# Side-chain replacements in a nanobody against a CheX-like protein

Target, a bacterial chemotaxis phosphatase CheX-like domain-containing protein: MAMQGMSYKSEIYKAAAETFEITCFLFPIEEEEVDNQSKEQLLLSNMKSMVEFSGATDGMVILTPSKSLLNAMAGNMLGIDEPNKDEKEEALCEVANIISGNIAPIFSKKGELCYISPPQLFSNGEKSTKNITNSLKETVRIFLDEGAADIEVHYQV

Starting nanobody: QVQLVESGGGLVQAGGSLRLSCAASGYNFEILYMGWFRQAPGKEREGVAAMYSSTGTTLYADSVKGRFTISRDKGKNTVYLQMDSLKPEDTATYYCAAVLRTSYGPYRLQWGQGTQVTVSS

Co-folded model of the target and the binder:
């Protein structure tokens, strides 16, 4: 039951979608509404975040927003039209923290505590320094009206 | 345990006004965002207005800009939605939502139970 990757994709998607909706007023659209070239270009972001979680299950959440999504997140959260790099980093960290806080409990049983780390930013081509032995990976892609994001969850089995 | 309680919904004539409130109550909690969302029958939920607690930054849907105003009281645990120049298209169930945490736990997403707003033509 806990080893079935398909059941976790739905919960991961929901946690991410609700976070973007509540914090940024960014709403999911169907993948069919996005052309294939735009899908590829939307995911060439240089900025990623990683949040570790621990407790009943150890893992990490990697959030990769497209450049357009990162801009929209920061703009909406801060009420500004052209966010700078520091403002984008701040917004990404905040969203990553919230998404991870709602994903980590998916891997816990009722009543179990879970803990998350502060977000760590990194860029394309760099790898997270965290290695998790005996882990599985789930990747969920979400399309939003201003861009796209990948949510990658690694969890120990 | 934190509760979100909406109030202020009702029936109003087009062109009229309503004020919704959302009170958060509980022990030892921190709110990062509070906002208003709505859902009409047969439609998807949409955002209406939100406020980031630490900066007071506000966000509005285009469909309500200039007509709706989000605000908060001095205690920062109650937000209001002043809805002016109401249209039949504003008819929906209005939900309060928040991003909050208790103690040093993760931030979580929480919804209120909703309050009905009906705008007659």
């Amino acid at each position: 039951m806990a080893m079935q990757g398909m059941s976790y994709k739905s919960e991961i998607y929901k946690a991410a979608a609700e976070t973007f909706e509540i914090t940024c007023f960014l709403f999911p659209i169907e993948e069919e509404e996005v052309d294939n070239q735009s899908k590829e270009q939307l995911l060439l972001s240089n900025m990623k975040s990683m949040v570790e979680f621990s407790g009943a299950t150890d893992g990490m959440v990697i959030l990769t927003p497209s450049k357009s999504l990162l801009n929209a997140m920061a703009g909406n959260m801060l009420g500004i039209d052209e966010p700078n790099k520091d403002e984008k980093e701040e917004a990404l960290c905040e969203v990553a923290n919230i998404i991870s806080g709602n994903i980590a409990p998916i891997f816990s049983k009722k009543g179990e505590l879970c803990y998350i780390s502060p977000p760590q930013l990194f860029s394309n081509g760099e790898k997270s320094t965290k290695n998790i032995t005996n882990s599985l990976k789930e990747t969920v892609r979400i399309f939003l009206d201003e861009g796209a994001a990948d949510i990658e969850v690694h969890y120990q089995v | 345990q934190v509760q979100l309680v909406e109030s202020g919904g009702g029936l109003v004539q087009a062109g009229g006004s309503l004020r919704l409130s959302c009170a958060a109550s509980g022990y030892n909690f921190e709110i990062l965002y509070m906002g208003w969302f709505r859902q009409a029958p047969g439609k998807e939920r949409e955002g209406v207005a939100a406020m980031y607690s630490s900066t007071g930054t506000t966000l509005y849907a285009d469909s309500v800009k200039g007509r709706f105003t989000i605000s908060r009281d001095k205690g920062k645990n109650t937000v209001y939605l002043q809805m002016d120049s109401l249209k039949p298209e504003d008819t929906a169930t209005y939900y309060c939502a928040a991003v909050l945490r208790t103690s040093y736990g993760p931030y979580r997403l929480q919804w209120g139970q909703g309050t009905q707003v009906t705008v007659s033509s």

The site combines the target's helical residues Glu18, Thr19, Ile22, Ile98 and Asn102 with loop residue Phe25. The nanobody covers it with its CDR loops and part of its framework. All structures and outcomes here are computed predictions, with no affinity measurements behind them.

Numbering is sequential along each chain and follows no antibody scheme. Each trial modifies the reference, meaning the best nanobody so far.

## Trial 1: p.Leu109Gly

Q: What follows from removing this CDR3 side chain?

A: The variant ranks far lower and is dropped. Binder Leu109 lies against target Glu18, Thr19, Ile22 and Asn102, whereas glycine yields no reliable complex. Lost packing and a more flexible loop are plausible causes.

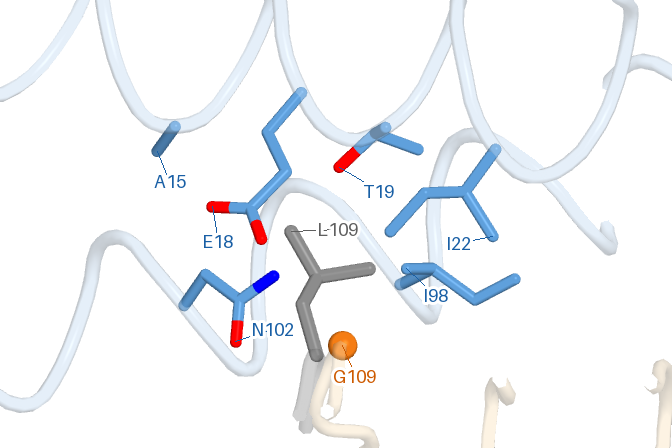
p.Leu109Gly, with the old residue gray, the new one orange and target residues, including Thr19, Ile22 and Asn102, blue. Each close-up shows one of several predicted models, with close polar atoms joined by dashes; only those that persist from model to model count as bonds in the text.

## Trial 2: p.Tyr52Lys, p.Val99Trp, p.Leu109Met

Q: How does a CDR2 lysine fare alongside tryptophan and methionine in CDR3?

A: The combination is predicted to weaken binding greatly, so the reference stays. Binder Tyr52 has no stable partner, but Val99 touches target Ile98 and Leu109 is well surrounded. The variant cannot be placed confidently. Tryptophan may crowd the interface, though its effect is not isolated.

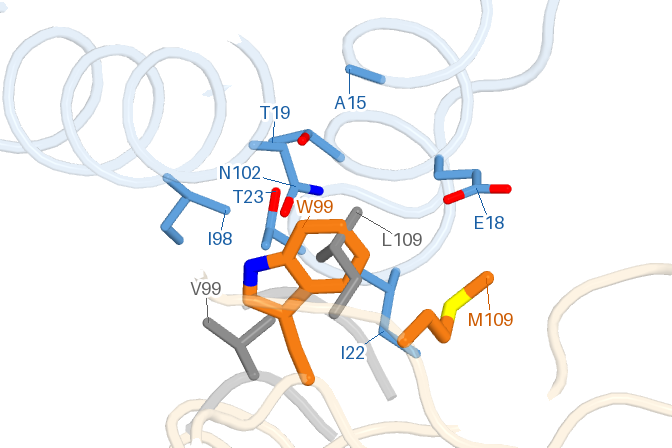
p.Leu109Met and p.Val99Trp near target Ile22, Ile98 and Asn102.

## Trial 3: p.Leu109Asn

Q: What does a polar side chain of roughly leucine's size do here?

A: It ranks far higher and becomes the reference. Binder Asn109 keeps the packing against target Ile22 and Asn102 and the backbone hydrogen bond to the latter. It trades packing on target Glu18 and Thr19 for hydrogen bonds to Thr19 and Asn102. The amide probably satisfies polar groups that leucine can only cover.

Elsewhere, binder Tyr33 reaches target Ile98, and binder Tyr52 bonds to the backbone of target Ile22. There are apparent costs: binder Glu44 approaches the like-charged target Glu30, binder Leu32 slips from target Glu94, and binder Tyr107 loses its backbone bond to target Asn102.

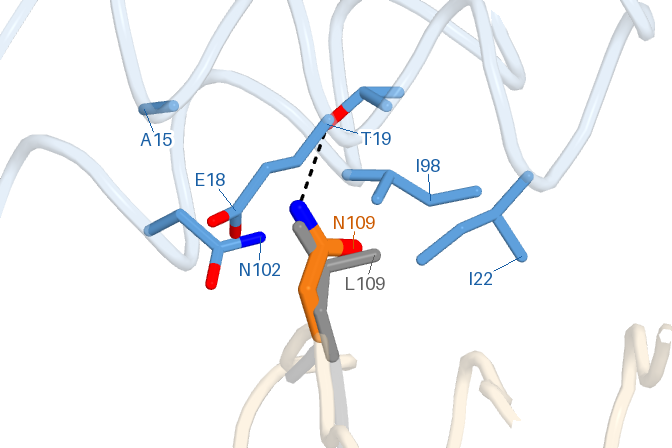
p.Leu109Asn among target Thr19, Ile22 and Asn102.

## Trial 4: p.Thr57Gln, p.Pro106Leu, p.Asn109His

Q: What happens when these CDR2 and CDR3 side chains grow?

A: The design ranks far lower and is set aside. In the reference, binder Thr57 grazes target Asn76 through Gly79, and binder Pro106 rests on target Gly101 and Ile116. No dependable arrangement emerges afterward. Histidine may not reproduce asparagine's hydrogen-bond geometry, but any of the replacements could contribute.

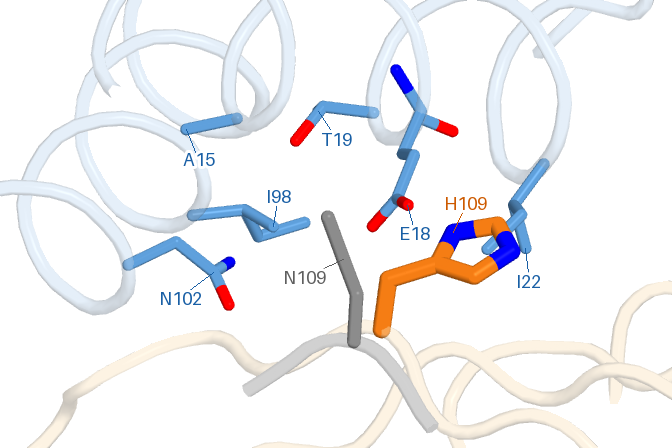
p.Asn109His laid onto the earlier design's pose, beside target Thr19 and Asn102.

## Trial 5: p.Leu32Pro, p.Tyr52Leu, p.Asn109Phe

Q: How does a nonpolar replacement in each CDR perform?

A: Predicted binding weakens sharply, leaving the reference unchanged. Binder Phe109 spreads across target Ala15, Glu18, Thr19, Ile22, Ile98 and Asn102 but lacks asparagine's hydrogen bonds. Binder Leu52 still touches target Met77 while forfeiting tyrosine's bonds to the backbone of target Ile22, Thr23 and Cys24. Binder Pro32 has no lasting contact, and binder Phe37 leaves target Phe25. Broader packing apparently fails to repay the lost polar interactions.

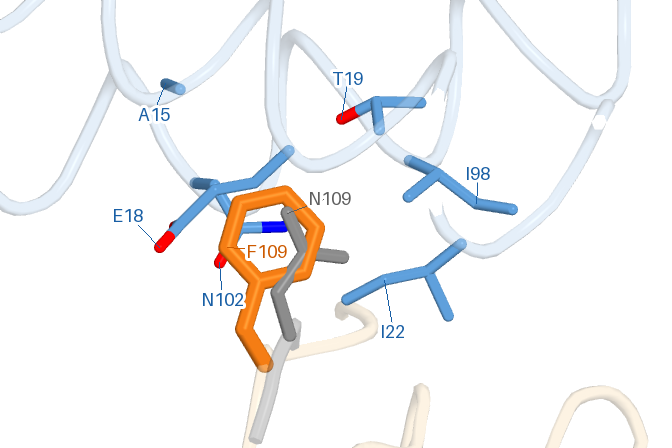
p.Asn109Phe with target Ala15, Glu18, Ile22 and Asn102.

## Trial 6: p.Ser103Ala

Q: Does removing this CDR3 hydroxyl matter?

A: The rank is about the same, and serine stays. Neither side chain consistently meets the target, so there is probably little to gain or lose.

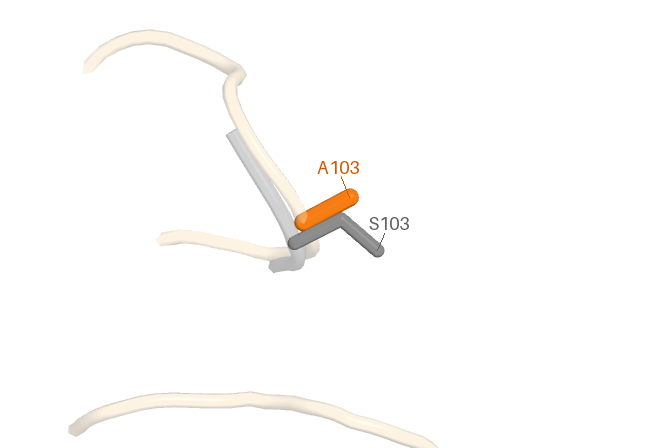
p.Ser103Ala, with no target residue close enough to draw.

## Trial 7: p.Tyr52His, p.Thr55Ile, p.Val99Leu

Q: What comes of giving up CDR2 hydroxyls while lengthening a CDR3 side chain?

A: This variant ranks far below the reference and is discarded. Beforehand, binder Tyr52 bonds to the target backbone, binder Thr55 bonds to the backbone of target Met77, and binder Val99 fits against target Ile22 and Ile98. The new complex is too uncertain to distinguish lost bonds from crowding.

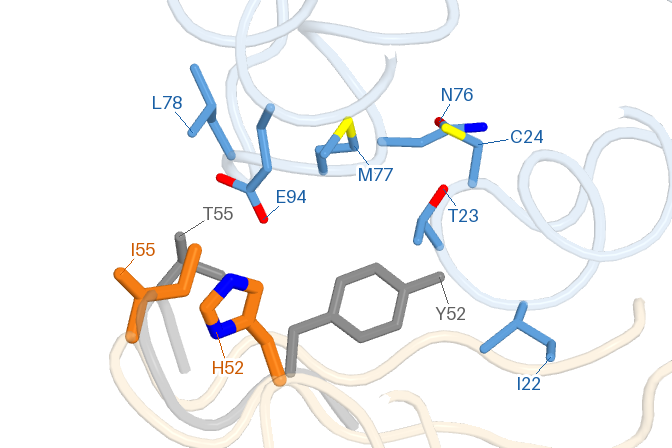
p.Tyr52His and p.Thr55Ile near target Ile22, Thr23, Met77 and Leu78.

## Trial 8: p.Leu32Phe, p.Tyr33Ile, p.Val99Tyr

Q: How does redistributing aromatic rings across CDR1 and CDR3 affect the design?

A: It is predicted to weaken binding greatly, and nothing carries forward. Binder Leu32 only skims target Glu94, but binder Tyr33 hydrogen-bonds to it and contacts target Thr23, Met77 and Ile98. Isoleucine cannot supply that bond, and tyrosine may overfill valine's space. Without a trustworthy pose, both explanations remain tentative.

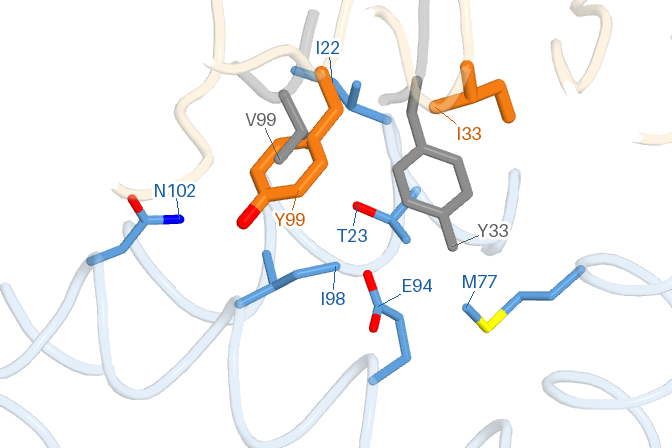
p.Tyr33Ile and p.Val99Tyr beside target Ile22, Glu94 and Ile98.

## Trial 9: p.Val99Met

Q: What does a longer, flexible hydrophobic residue do at this CDR3 position?

A: Methionine ranks far lower, so valine remains. This replacement alone turns a complex with binder Val99 against target Ile22 and Ile98 into one that cannot be modelled confidently. The spot seems to need a compact side chain, consistent with the trials containing tryptophan, leucine and tyrosine there.

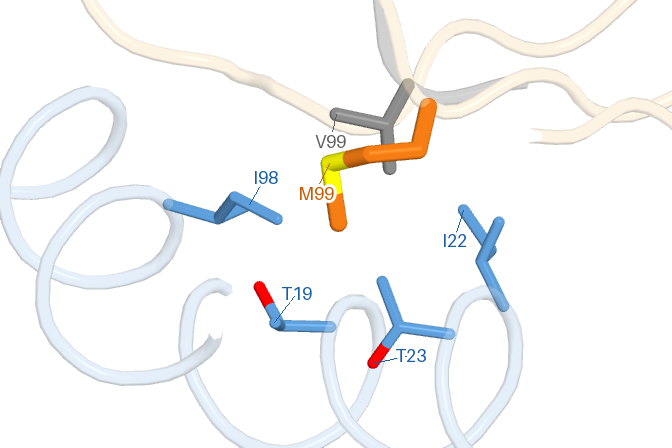
p.Val99Met superimposed on the earlier design's pose, near target Ile22 and Ile98.

## Trial 10: p.Ala97Asn, p.Tyr107Trp, p.Arg108Tyr

Q: How does CDR3 respond to an amide and two different aromatic residues?

A: The rank falls steeply, and the reference holds. Binder Ala97 sits against target Ile22, binder Tyr107 brushes the target helix around Ile98, and binder Arg108 meets target Pro105. The variant has no convincing placement. Asparagine may suit the nonpolar contact poorly, but the cause is unresolved.

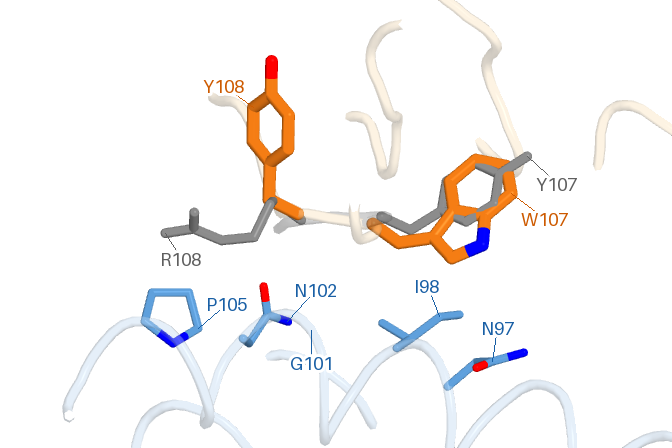
p.Tyr107Trp and p.Arg108Tyr with target Ile98, Asn102 and Pro105.

## Trial 11: p.Tyr52Asn, p.Thr55Arg, p.Pro106Asn

Q: What results from asparagines in CDR2 and CDR3 plus a CDR2 arginine?

A: Together they are predicted to strengthen binding, and all enter the reference. Binder Arg55 keeps contact with target Leu78 and forms a salt bridge with target Glu90. Binder Asn106 exchanges proline's packing for a hydrogen bond to the backbone of target Cys114, while binder Tyr107 settles onto target Asn97, Ile98 and Ile116. These gains seem to outweigh the lost hydrogen bonds of binder Tyr52 and Thr55, although binder Asn52 only grazes target Met77.

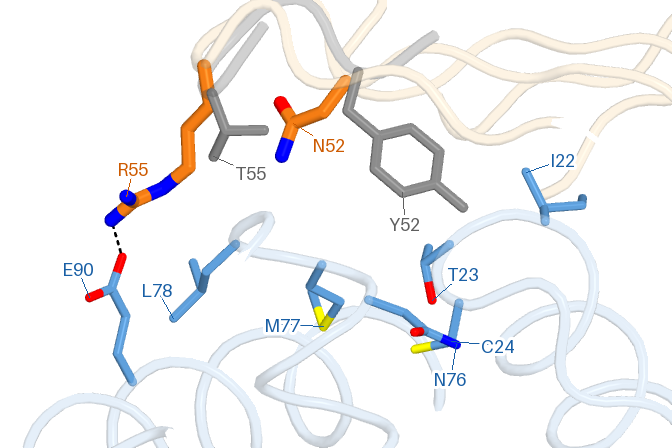
p.Tyr52Asn and p.Thr55Arg near target Met77, Leu78 and Glu90.

## Trial 12: p.Ala50Thr, p.Thr57Asn, p.Arg108Ile

Q: What is the effect of polar CDR2 replacements combined with removing a CDR3 charge?

A: The design ranks higher and takes over as the reference. Where threonine made glancing contact, binder Asn57 hydrogen-bonds to the backbone of target Asn76 and Met77 and lies against Gly79. Binder Thr50 preserves alanine's contact with target Phe25, and binder Ile108, like arginine, hardly reaches target Asn102.

Binder Arg55 swaps its salt bridge for a bond to the backbone of target Leu78. Binder Ala61 gains target Phe25, while binder Tyr33 loses target Ile98. The new backbone bonds plausibly help, though no replacement is tested alone.

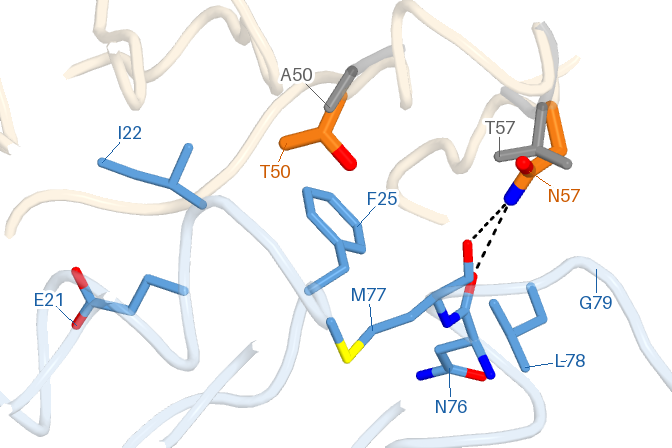
p.Thr57Asn and p.Ala50Thr beside target Phe25, Asn76, Met77 and Gly79.

## Trial 13: p.Arg55Thr, p.Tyr104Glu, p.Tyr107Phe

Q: What if threonine returns to CDR2 and two CDR3 tyrosines change?

A: Predicted binding is essentially unchanged, and the reference is retained. Binder Phe107 still covers target Asn97, Ile98 and Ile116, suggesting that the ring suffices. Binder Glu104 loses faint contacts with target Leu113 and Cys114. Hydrogen bonds from binder positions 55 and 57 to target Leu78 and Met77 also disappear, and the contacts do not explain why this costs so little.

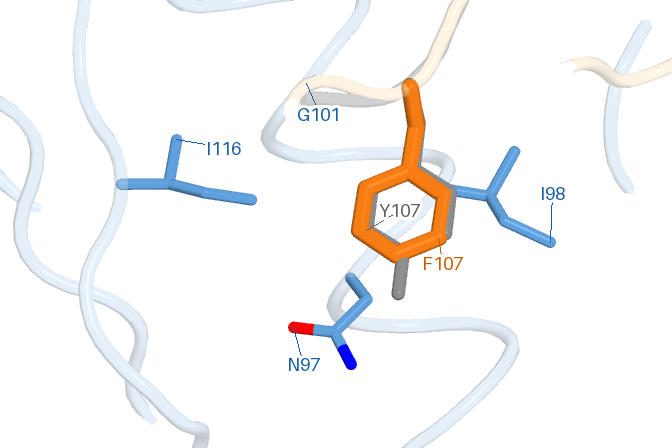
p.Tyr107Phe with target Asn97, Ile98 and Ile116.

## Trial 14: p.Leu59His, p.Tyr104Ser, p.Gly105Ser

Q: How do a CDR2 histidine and two CDR3 serines compare?

A: They rank about level with the reference and are not adopted. Binder His59 maintains leucine's packing on target Phe25 and Asn76 and adds a bond to the latter's backbone, perhaps offset by binder Ala61 leaving target Phe25. Both serines remain peripheral, like the residues they replace.

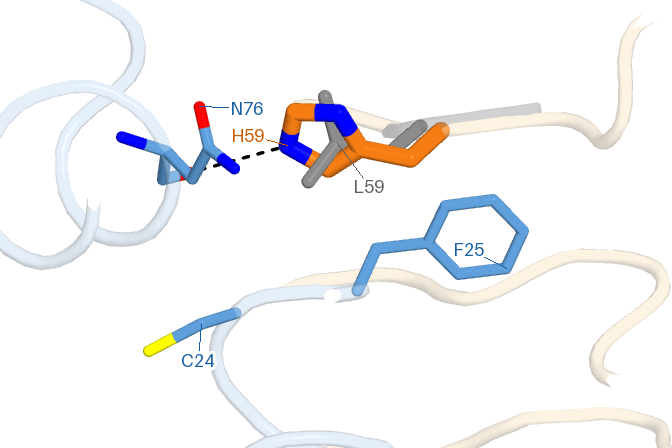
p.Leu59His near target Cys24, Phe25 and Asn76.

## Trial 15: p.Tyr33Ala, p.Leu59Ile, p.Asn109Tyr

Q: What happens when CDR1 loses a tyrosine, CDR3 gains one and CDR2 takes an isoleucine?

A: The set ranks far lower and is rejected. Binder Ala33 loses tyrosine's contacts with target Thr23 and Glu94, while binder Ile59 keeps leucine's partners. Binder Tyr109 bonds to target Glu18 but gives up the side-chain bonds to target Thr19 and Asn102. Bonds from CDR2 to target Met77 and Leu78 also vanish. A new salt bridge from binder Arg45 to target Glu18 apparently cannot compensate.

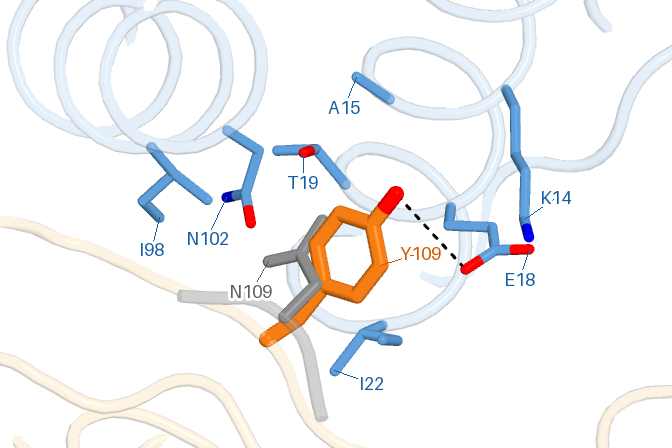
p.Asn109Tyr among target Glu18, Thr19, Ile22 and Asn102.

## Trial 16: p.Arg55Leu

Q: What does exchanging this CDR2 charge for a hydrocarbon do?

A: The rank barely moves, so arginine stays. Binder Leu55 still rests against target Leu78 without bonding to its backbone, suggesting that neither the charge nor that bond is essential.

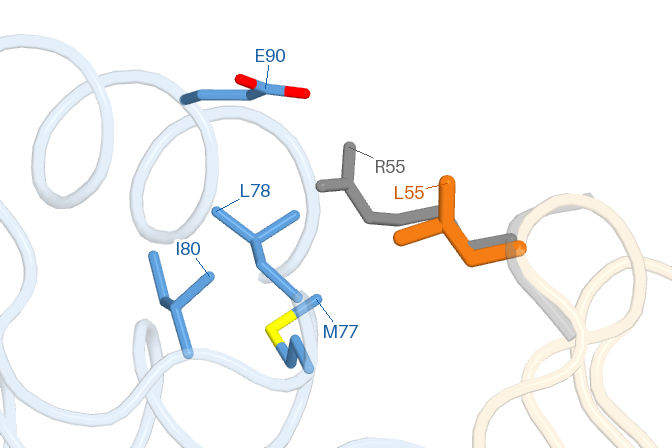
p.Arg55Leu beside target Met77, Leu78 and Glu90.

## The resulting design

The best design comes from trial 12 and ranks far higher than the start. It carries p.Ala50Thr, p.Tyr52Asn, p.Thr55Arg, p.Thr57Asn, p.Pro106Asn, p.Arg108Ile and p.Leu109Asn.

Final nanobody: QVQLVESGGGLVQAGGSLRLSCAASGYNFEILYMGWFRQAPGKEREGVATMNSSRGNTLYADSVKGRFTISRDKGKNTVYLQMDSLKPEDTATYYCAAVLRTSYGNYINQWGQGTQVTVSS

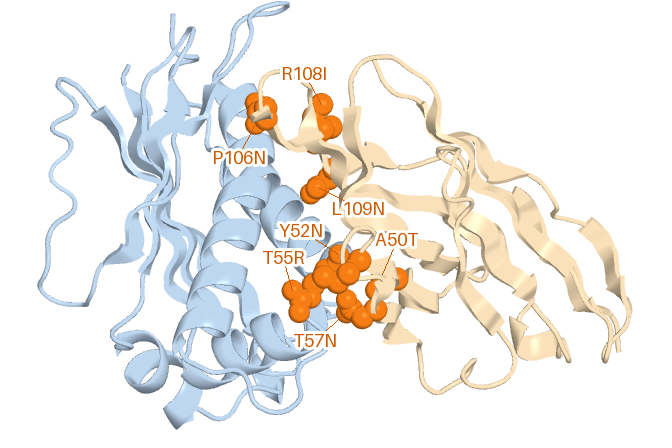
The whole final complex, with the target pale blue, the binder pale orange and side chains that differ from the start as orange spheres.

## What this target wants

The predictions favor compact CDR3 side chains against the target helices. The clearest cases are binder Asn109, bonding to target Thr19 and Asn102, and binder Val99, fitting target Ile22 and Ile98. Binder Ala97, Phe37 and Trp111 also surround target Ile22, and binder Arg45 pairs with target Glu21, although the framework positions go untested.

With less certainty, they favor binder Tyr33 against target Glu94, an aromatic ring at binder position 107, and asparagines at binder positions 52, 57 and 106 that reach the target backbone. Binder positions 55, 59 and 103 through 105 tolerate some variety.

The predictions argue against enlarging binder Val99, and against glycine or bulky rings at binder position 109, though the rings appear only in combined replacements. At that position, well-placed hydrogen bonds appear to be worth more than extra surface coverage.